# Antibody substitutions against the protease Prp

The target is the ribosomal processing cysteine protease Prp, from Bacillota.

Target sequence: MIEIILYKRVAGNVGFCVSGHAGFEETGKDIVCASVSVLAINTVNAIKSFTDDRFSLQYDEDGKIDMMMKATLSPTSQVLLDTFELGMTSIYEEYGHDYINIKIEEV

Starting antibody Fv, with its heavy chain (HC) and light chain (LC) each numbered sequentially: VH: EVQLVESGGGLVQPGGSLRLSCAASGFTFSDSYMSWVRQAPGKGLEWVSLILPGGTTFYADSVKGRFIISRDNSKNTLYLQMNSLRAEDTAVYYCARFVMPPGFIVWGQGTTVTVSS VL: DIQLTQSPSFLSASVGDRVTITCRASQGIAFNLAWYQQKPGKAPKLLIYGAELLRSGVPSRFSGSGSGTEFKLTISSLQPEDFATYYCQQGYFFGPFTFGQGTRLEIK

The two are predicted to dock like this:
């Protein structure tokens, strides 16, 4: 099960955590975990490239990606994080409940 | 305690075939992206192939159509079937675990393949 | 394919020196660059990923910087055990992954 946590405050998304392993027995499903990782990495890279916003970032050697914005977000970072949520929701709706769990945590 | 151990290297004539194996231990192999990376004598590193947990494969252009990466998750073993071997395939072949990110985090000791008349 | 060109190809330096190795990509790769160290007869070891993130257990004298097409690996105070060949590598996703040609670092 791939676990996705969306960190939220009153104004919206402030970060995310992606972790876990889906025991993929089928070739066509092994790209779901990679797709989640690609979107997470791209979101981090976009925030780094297009904003001066500060954030914490932790990768581990099992593929966990944990990111949280440290201060008031620029509008660009808010859009980028909302885009991440959109992408995760789209993957979840297409590939379903067997592989992905999305939670919201208020921080 | 995480280990990758390659085997099956040797001397082979051009046009021949060889099968490499990589035994994995100390991590969940069935959830891992696995790869082969080679290094010709005195040269740099060259990526060969990647396989995802469910068997989706990707190849470098230089080996596409000749090499077949595969895995047996029940045996924690990665394979590379090398066909139509050429002199330029002479290298040490490394088995590696890939994680997205940070990259090629675990490497075996390598097995040597020599393609020579 | 994205090509990586390292400079210099060979470098000789003394213990305690600050050393910088440059990697240039043929097109933009954002922050998707890693650095590896390889000692003679050994497999490569990952040092730095995401252009600037130090792998756990790697000494803090190693650092990475850059984005887009130009990246640098810096060793702030060279130690005898840093004698090795260093490779940059691009590709984070499904490949093709490419490595630079390598920079051989010798200690005087």

Every structure and every change in binding we discuss is a prediction, not a measurement.

## 1. HC Val99Thr

We begin in CDR-H3, where HC Val99 packs against Glu61 in a loop of the target. Threonine keeps the branched shape but trades a methyl group for a hydroxyl.

The substitution is predicted to weaken binding. Threonine only grazes target Glu61 and Gly63, and nearby HC Pro101 loses its packing on target Ile41 and Ile65. A nonpolar side chain here probably helps seat the loop. The starting design remains the parent sequence.

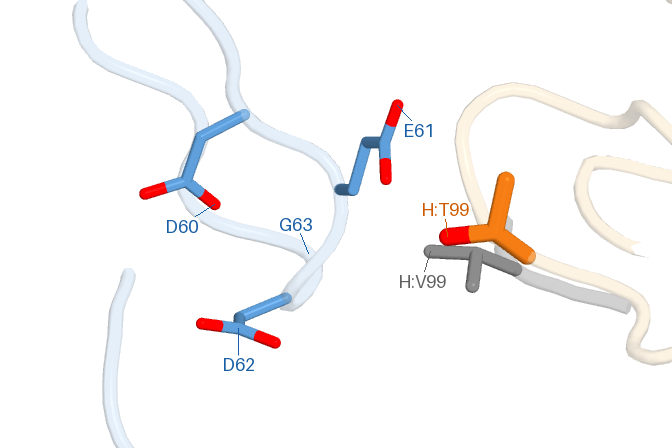
HC Val99Thr beside target Glu61 and Gly63, with the old side chain in gray, the new one in orange and the target's residues in blue. Here and below, any dashes link polar atoms that lie close in one sampled model; the discussion ignores those that don't recur across predictions.

## 2. LC Phe31His

Now let's turn to CDR-L1. LC Phe31 lies against Asn45 and Lys48 on a target helix, and this round gives it the smaller, more polar ring of histidine.

Binding is predicted to be greatly impaired. The complex has no reliable pose, so we cannot say what histidine touches. A plausible reading is that the hydrocarbon stretch of the target lysine favors a nonpolar neighbor. We keep phenylalanine.

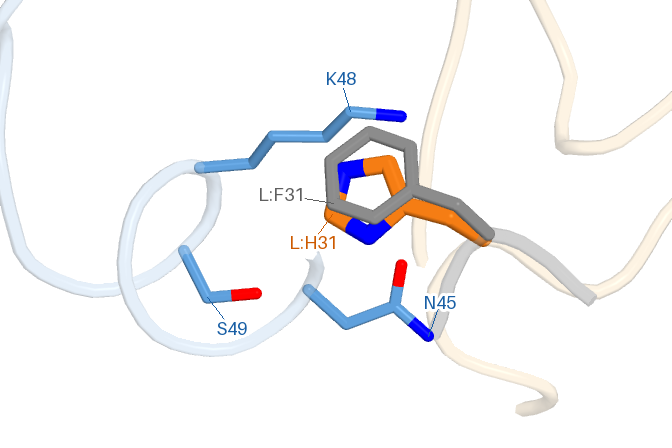
LC Phe31His with target Asn45, Lys48 and Ser49.

## 3. HC Val99Pro and LC Asn32Glu

Here we have a substitution in each chain. HC Val99, which rests on target Glu61, becomes proline. LC Asn32 in CDR-L1, which hydrogen bonds to target Asn45, becomes glutamate.

Together they are expected to reduce affinity sharply, and the antibody cannot be placed with confidence. Proline might distort CDR-H3, or the longer, charged glutamate might fit poorly against the helix. We cannot separate the two, and neither is kept.

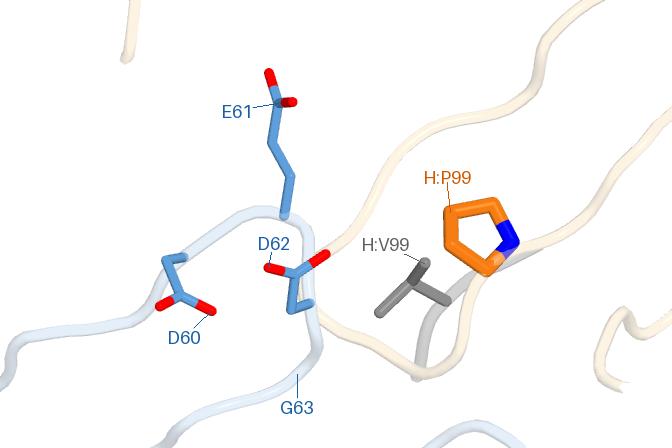
HC Val99Pro with target residues Asp60 through Gly63.

## 4. HC Gly55Asn

Over in CDR-H2, HC Gly55 hydrogen bonds to target Asp30 through its backbone. Asparagine adds a small polar side chain.

This substitution is predicted to be tolerated, with binding about the same. The backbone bond to target Asp30 survives, and the side chain finds no partner. What this position contributes seems to come from its main chain. With nothing gained, the parent sequence stands.

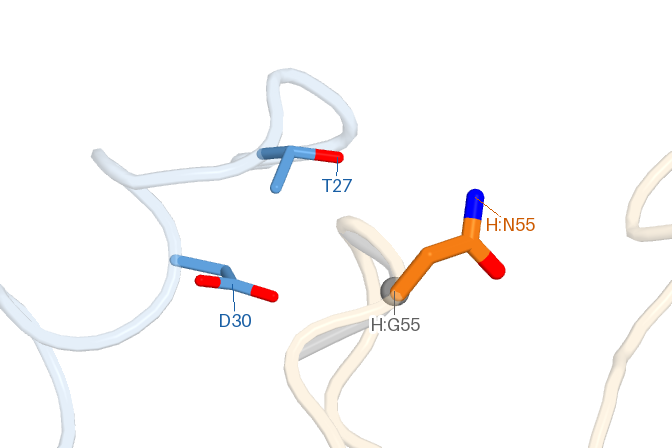
HC Gly55Asn near target Thr27 and Asp30.

## 5. HC Thr56Val and LC Phe31Arg

Next door, HC Thr56 hydrogen bonds to target Asp30 with both its backbone and its hydroxyl. It becomes valine, while LC Phe31, on target Asn45 and Lys48, becomes arginine.

The pair is predicted to be severely damaging, and no dependable pose emerges. Valine has no hydroxyl to offer the aspartate, and arginine would bring positive charge toward the target lysine. Either could be responsible, and we carry neither forward.

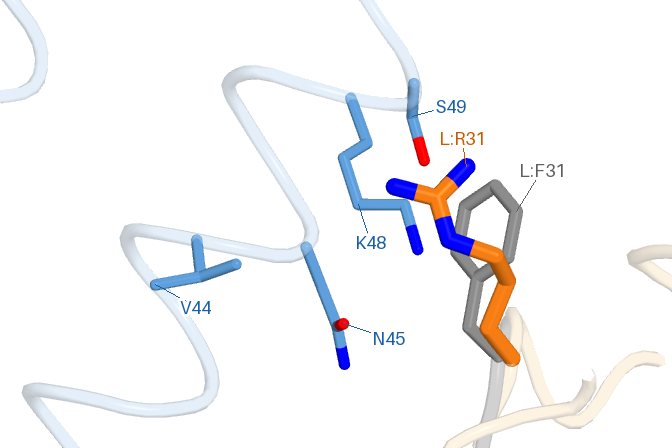
LC Phe31Arg, laid onto the parent's pose, with target Val44, Asn45, Lys48 and Ser49.

## 6. HC Gly55Ser and HC Ile105Pro

We return to HC Gly55, with its backbone bond to target Asp30, and make it serine. In CDR-H3, HC Ile105, which packs on target Glu61, becomes proline.

This combination is predicted to impair binding. Both new residues keep the old contacts, but the surroundings shift. HC Arg97 gains a hydrogen bond to the backbone of target Glu61, and LC Tyr92 reaches target Val38. Meanwhile, HC Pro101 slips off target Ile41 and Ile65, and LC Asn32 loses its bond to target Asn45.

Since position 55 accepts asparagine, we might suspect that proline reshapes CDR-H3, though this round does not isolate it. The parent sequence is unchanged.

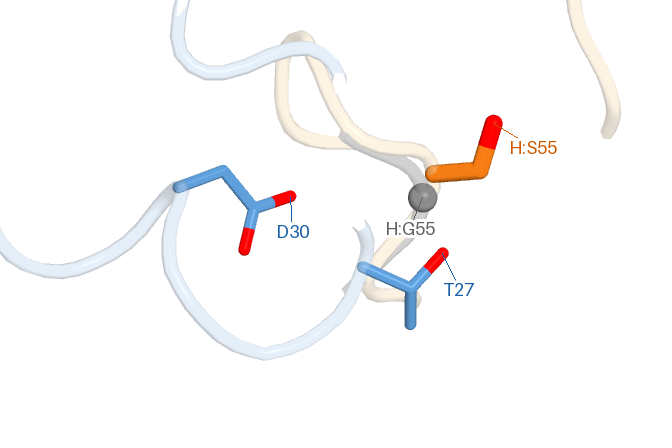
HC Gly55Ser near target Thr27 and Asp30.

## 7. HC Pro101Ala and LC Glu52Asp

HC Pro101 in CDR-H3 packs against a hydrophobic patch formed by target Ile41, Tyr59 and Ile65. It becomes alanine. LC Glu52 in CDR-L2, which forms a salt bridge with target Lys48, shortens to aspartate.

The two together are predicted to strengthen binding. Alanine still touches target Ile41 and Tyr59, though not Ile65, and aspartate preserves the salt bridge. Elsewhere, HC Arg97 bonds to the backbone of target Glu61, HC Met100 packs on target Ala34, and LC Phe94 reaches target Val38. HC Tyr33 gives up its bond to the backbone of target Ala34.

Removing the proline ring may let the loop settle differently, but we cannot credit either substitution alone. Both enter the new parent sequence.

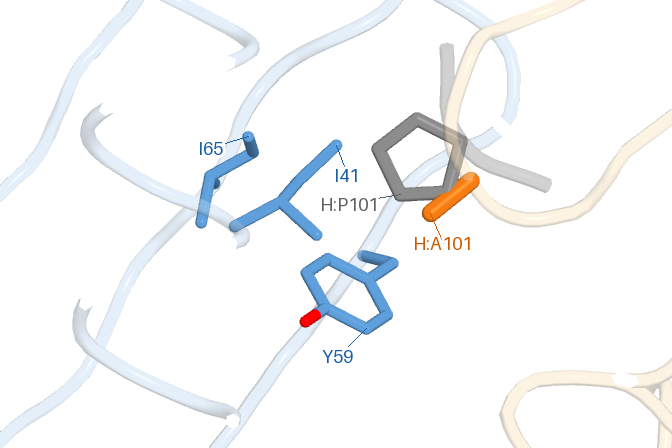
HC Pro101Ala with target Ile41, Tyr59 and Ile65.

## 8. HC Gly54Asp

Consider HC Gly54 in CDR-H2. Its backbone hydrogen bonds to target Thr27 and Asp30, where a target loop runs into a helix. This round puts aspartate there.

Affinity is expected to fall steeply. The new residue bonds to the backbone of target Gly28 and still engages target Asp30, but it brings two negative charges close together. HC Pro53 now touches that aspartate, while HC Gly55 and Thr56 lose their hydrogen bonds to it. Repulsion and crowding probably pull this network apart, so glycine stays.

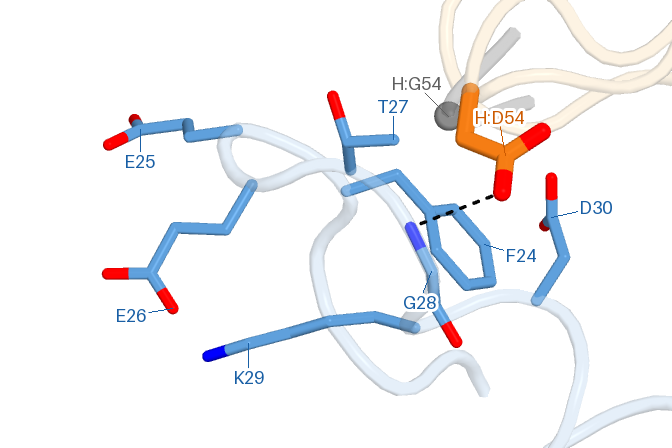
HC Gly54Asp with target residues Phe24 through Asp30.

## 9. HC Leu52Arg

In the same loop, HC Leu52 packs against target Asp30 in the parent sequence. Arginine replaces it with a long, positively charged side chain.

The substitution is predicted to weaken binding greatly, and the pose becomes too uncertain to read. Why doesn't the opposite charge help? Perhaps the site suits a compact nonpolar group, and arginine cannot fit without disturbing the backbone bonds nearby. We retain leucine.

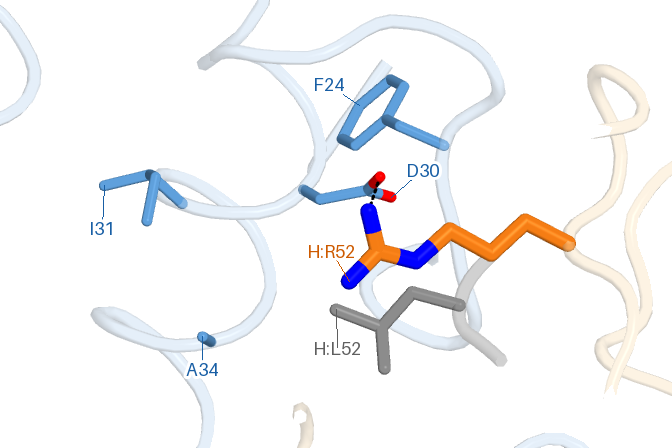
HC Leu52Arg with target Phe24, Asp30, Ile31 and Ala34.

## 10. HC Ala101Val and HC Ile105Arg

Both substitutions here lie in CDR-H3. HC Ala101, against target Ile41 and Tyr59, grows to valine. HC Ile105, against target Glu61, becomes arginine.

The pair is expected to reduce affinity. Valine keeps alanine's contacts, and arginine even adds a salt bridge to target Glu61. But HC Arg97 loses its bond to that residue's backbone, and LC Phe94 leaves target Val38. Extra bulk at either position may shift the loop. Notice that a new salt bridge does not guarantee a better prediction. Neither substitution is kept.

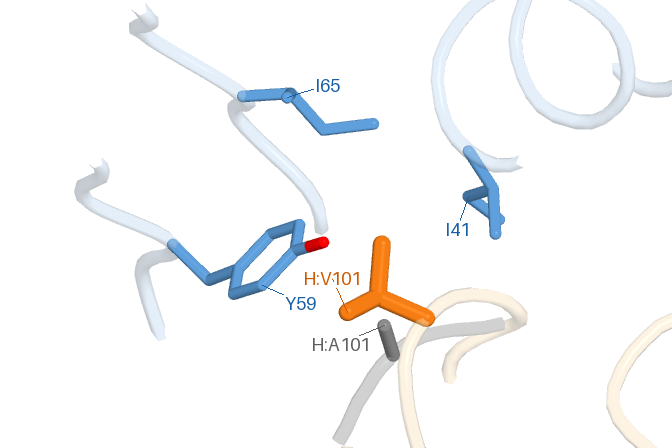
HC Ala101Val with target Ile41, Tyr59 and Ile65.

## 11. HC Tyr33Met

In the parent sequence, HC Tyr33 of CDR-H1 only brushes target Cys33 and Ala34. Methionine swaps its ring for a flexible chain.

This is predicted to be damaging. Methionine makes no consistent contact with the target, and LC Phe94 again loses target Val38. The tyrosine's light touch hardly explains the result, so its ring may be supporting the neighboring loops. Tyrosine stays.

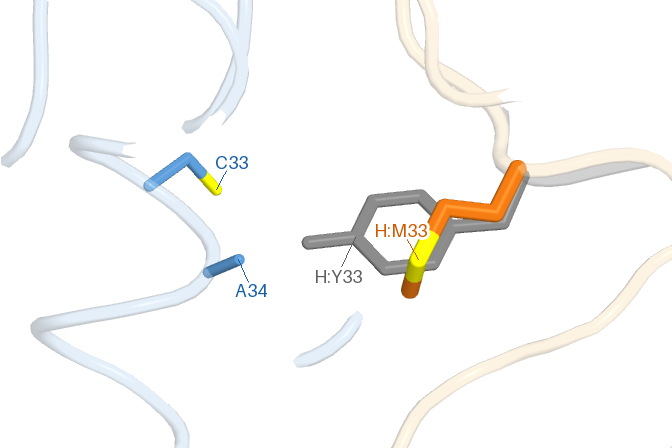
HC Tyr33Met beside target Cys33 and Ala34.

## 12. HC Gly55His

We come back to HC Gly55 and its backbone bond to target Asp30, this time with histidine.

The substitution is predicted to leave binding essentially unchanged. The bond to target Asp30 holds, although neighboring HC Gly54 loses its hydrogen bonding to target Thr27. As with asparagine, the position appears to have room for a side chain without profiting from it. We continue with the same parent sequence.

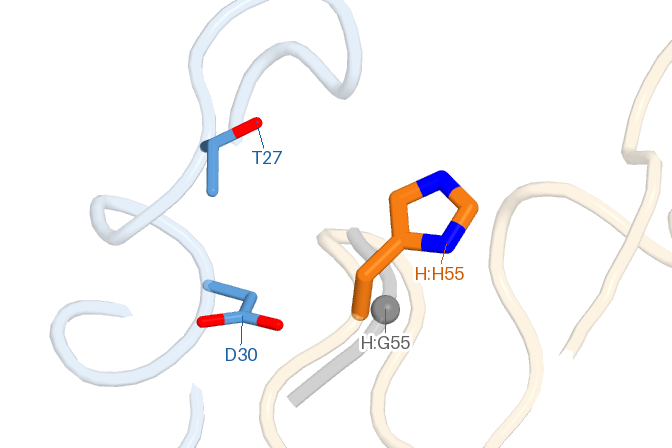
HC Gly55His near target Thr27 and Asp30.

## 13. HC Ile105Met and LC Leu53Arg

HC Ile105, on target Glu61, now becomes methionine. LC Leu53 in CDR-L2, which packs on Tyr59 in a target strand, becomes arginine.

Weaker binding is predicted for this pair. Methionine still packs on target Glu61. Arginine keeps target Tyr59, packs on target Leu57 and hydrogen bonds to its backbone, while LC Phe94 loses target Val38. These contacts do not clearly explain the outcome or tell us which substitution is responsible. Both are set aside.

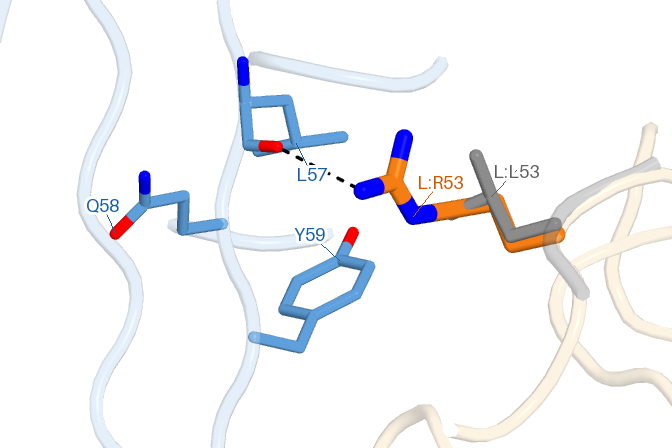
LC Leu53Arg with target Leu57, Gln58 and Tyr59.

## 14. HC Arg97Glu and LC Phe31Leu

At the base of CDR-H3, HC Arg97 forms a salt bridge with target Asp62 and bonds to the backbone of target Glu61. Glutamate reverses its charge. LC Phe31, which in this parent sequence lies on target Lys48 and Ser49, becomes leucine.

The combination is predicted to impair binding. Glutamate has no lasting contact with the target, as we might expect of an acid facing an acidic loop. Leucine packs on target Asn45 and Lys48, consistent with a preference for nonpolar residues there. The charge reversal is the likelier cause, though it is not tested alone, and we keep neither substitution.

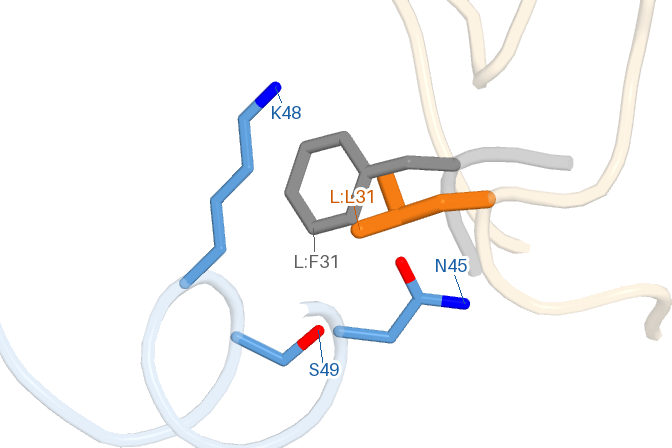
LC Phe31Leu with target Asn45, Lys48 and Ser49.

## 15. HC Gly54Pro

Recall that HC Gly54 uses its backbone to bond with target Thr27 and Asp30. Here it becomes proline.

This substitution is expected to reduce affinity. Proline, which has no backbone NH to donate, merely packs on target Asp30. HC Leu52 and Gly55 lose their contacts with that aspartate, and LC Phe94 loses target Val38. Taken with the aspartate variant, this suggests that the turn needs glycine's small size and flexibility. The parent sequence stands.

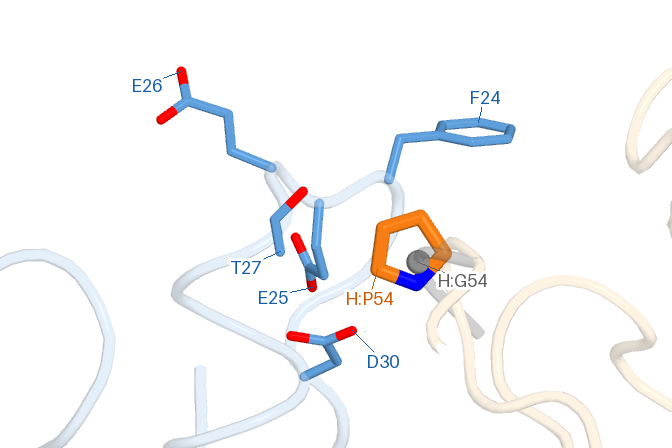
HC Gly54Pro with target Phe24, Glu25, Glu26, Thr27 and Asp30.

## 16. HC Leu52Lys

We revisit HC Leu52, packed against target Asp30, with lysine, which is slimmer than arginine but also positive.

Lysine is predicted to be highly damaging, and again there is no trustworthy pose. Both basic residues give the same result, supporting the idea that this site favors nonpolar packing despite the nearby acid. Leucine remains.

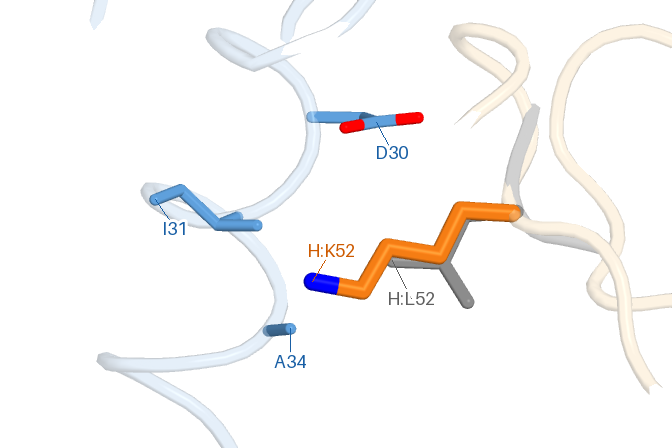
HC Leu52Lys, laid onto the parent's pose, with target Asp30, Ile31 and Ala34.

## 17. HC Pro102Leu

Back in CDR-H3, HC Pro102 makes only glancing contact with target Asp60. Leucine offers a longer nonpolar side chain and a freer backbone.

The substitution is predicted to improve binding. Leucine packs on target Tyr59 and Glu61, probably covering surface that proline cannot reach. Because it is the only change in this round, we can credit it with the predicted gain. It joins the parent sequence.

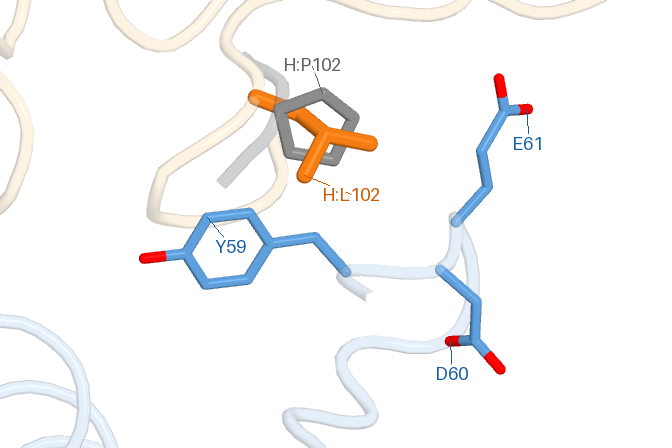
HC Pro102Leu with target Tyr59, Asp60 and Glu61.

## The resulting design

The best design carries HC Pro101Ala, HC Pro102Leu and LC Glu52Asp. It is predicted to bind far more strongly than the starting antibody, and its interface is modelled with confidence.

Final sequence: VH: EVQLVESGGGLVQPGGSLRLSCAASGFTFSDSYMSWVRQAPGKGLEWVSLILPGGTTFYADSVKGRFIISRDNSKNTLYLQMNSLRAEDTAVYYCARFVMALGFIVWGQGTTVTVSS VL: DIQLTQSPSFLSASVGDRVTITCRASQGIAFNLAWYQQKPGKAPKLLIYGADLLRSGVPSRFSGSGSGTEFKLTISSLQPEDFATYYCQQGYFFGPFTFGQGTRLEIK

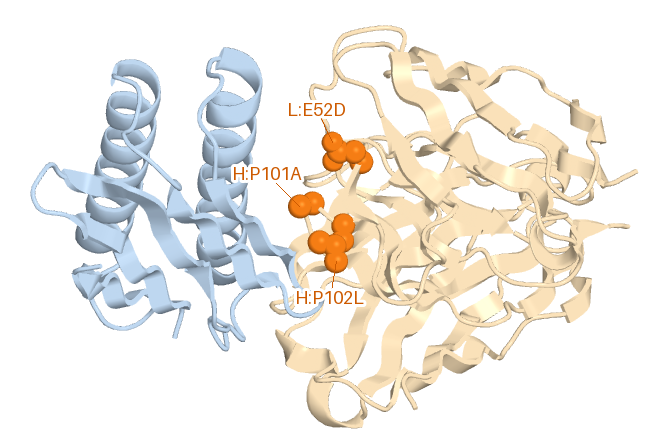
The whole final complex, with the target in pale blue, the antibody in pale orange and the side chains that differ from the start as orange spheres.

## What Prp wants from a binder

So what do the predictions favor? At target Thr27 and Asp30, they favor a close-fitting CDR-H2 backbone, with glycine at HC 54 and leucine at HC 52. HC Thr56 adds a hydroxyl for the aspartate, while HC 55 tolerates asparagine or histidine.

Across the target helix bearing Ala34, Val38 and Ile41, and onward to Tyr59, they favor nonpolar packing. HC Met100, LC Phe93 and LC Phe94 cover the helix, and a small HC Ala101 spans Ile41 and Tyr59. HC Leu102, LC Tyr49 and LC Leu53 also gather around that tyrosine, with the leucine at HC 102 giving the clearest single gain. LC Phe31 covers target Lys48. The salt bridge from LC Asp52 to that lysine is absent from the final model, so its value is uncertain.

At target Glu61 and Asp62, the favored designs keep the positive charges of LC Arg55 and HC Arg97, alongside nonpolar HC Val99 and Ile105. Every replacement at HC 105 fares worse, though always with a second substitution.

Finally, the predictions argue against aspartate or proline at HC 54, basic residues at HC 52, threonine at HC 99, histidine at LC 31 and methionine in place of HC Tyr33. An opposite charge nearby is not enough reason to give up a well-packed nonpolar side chain.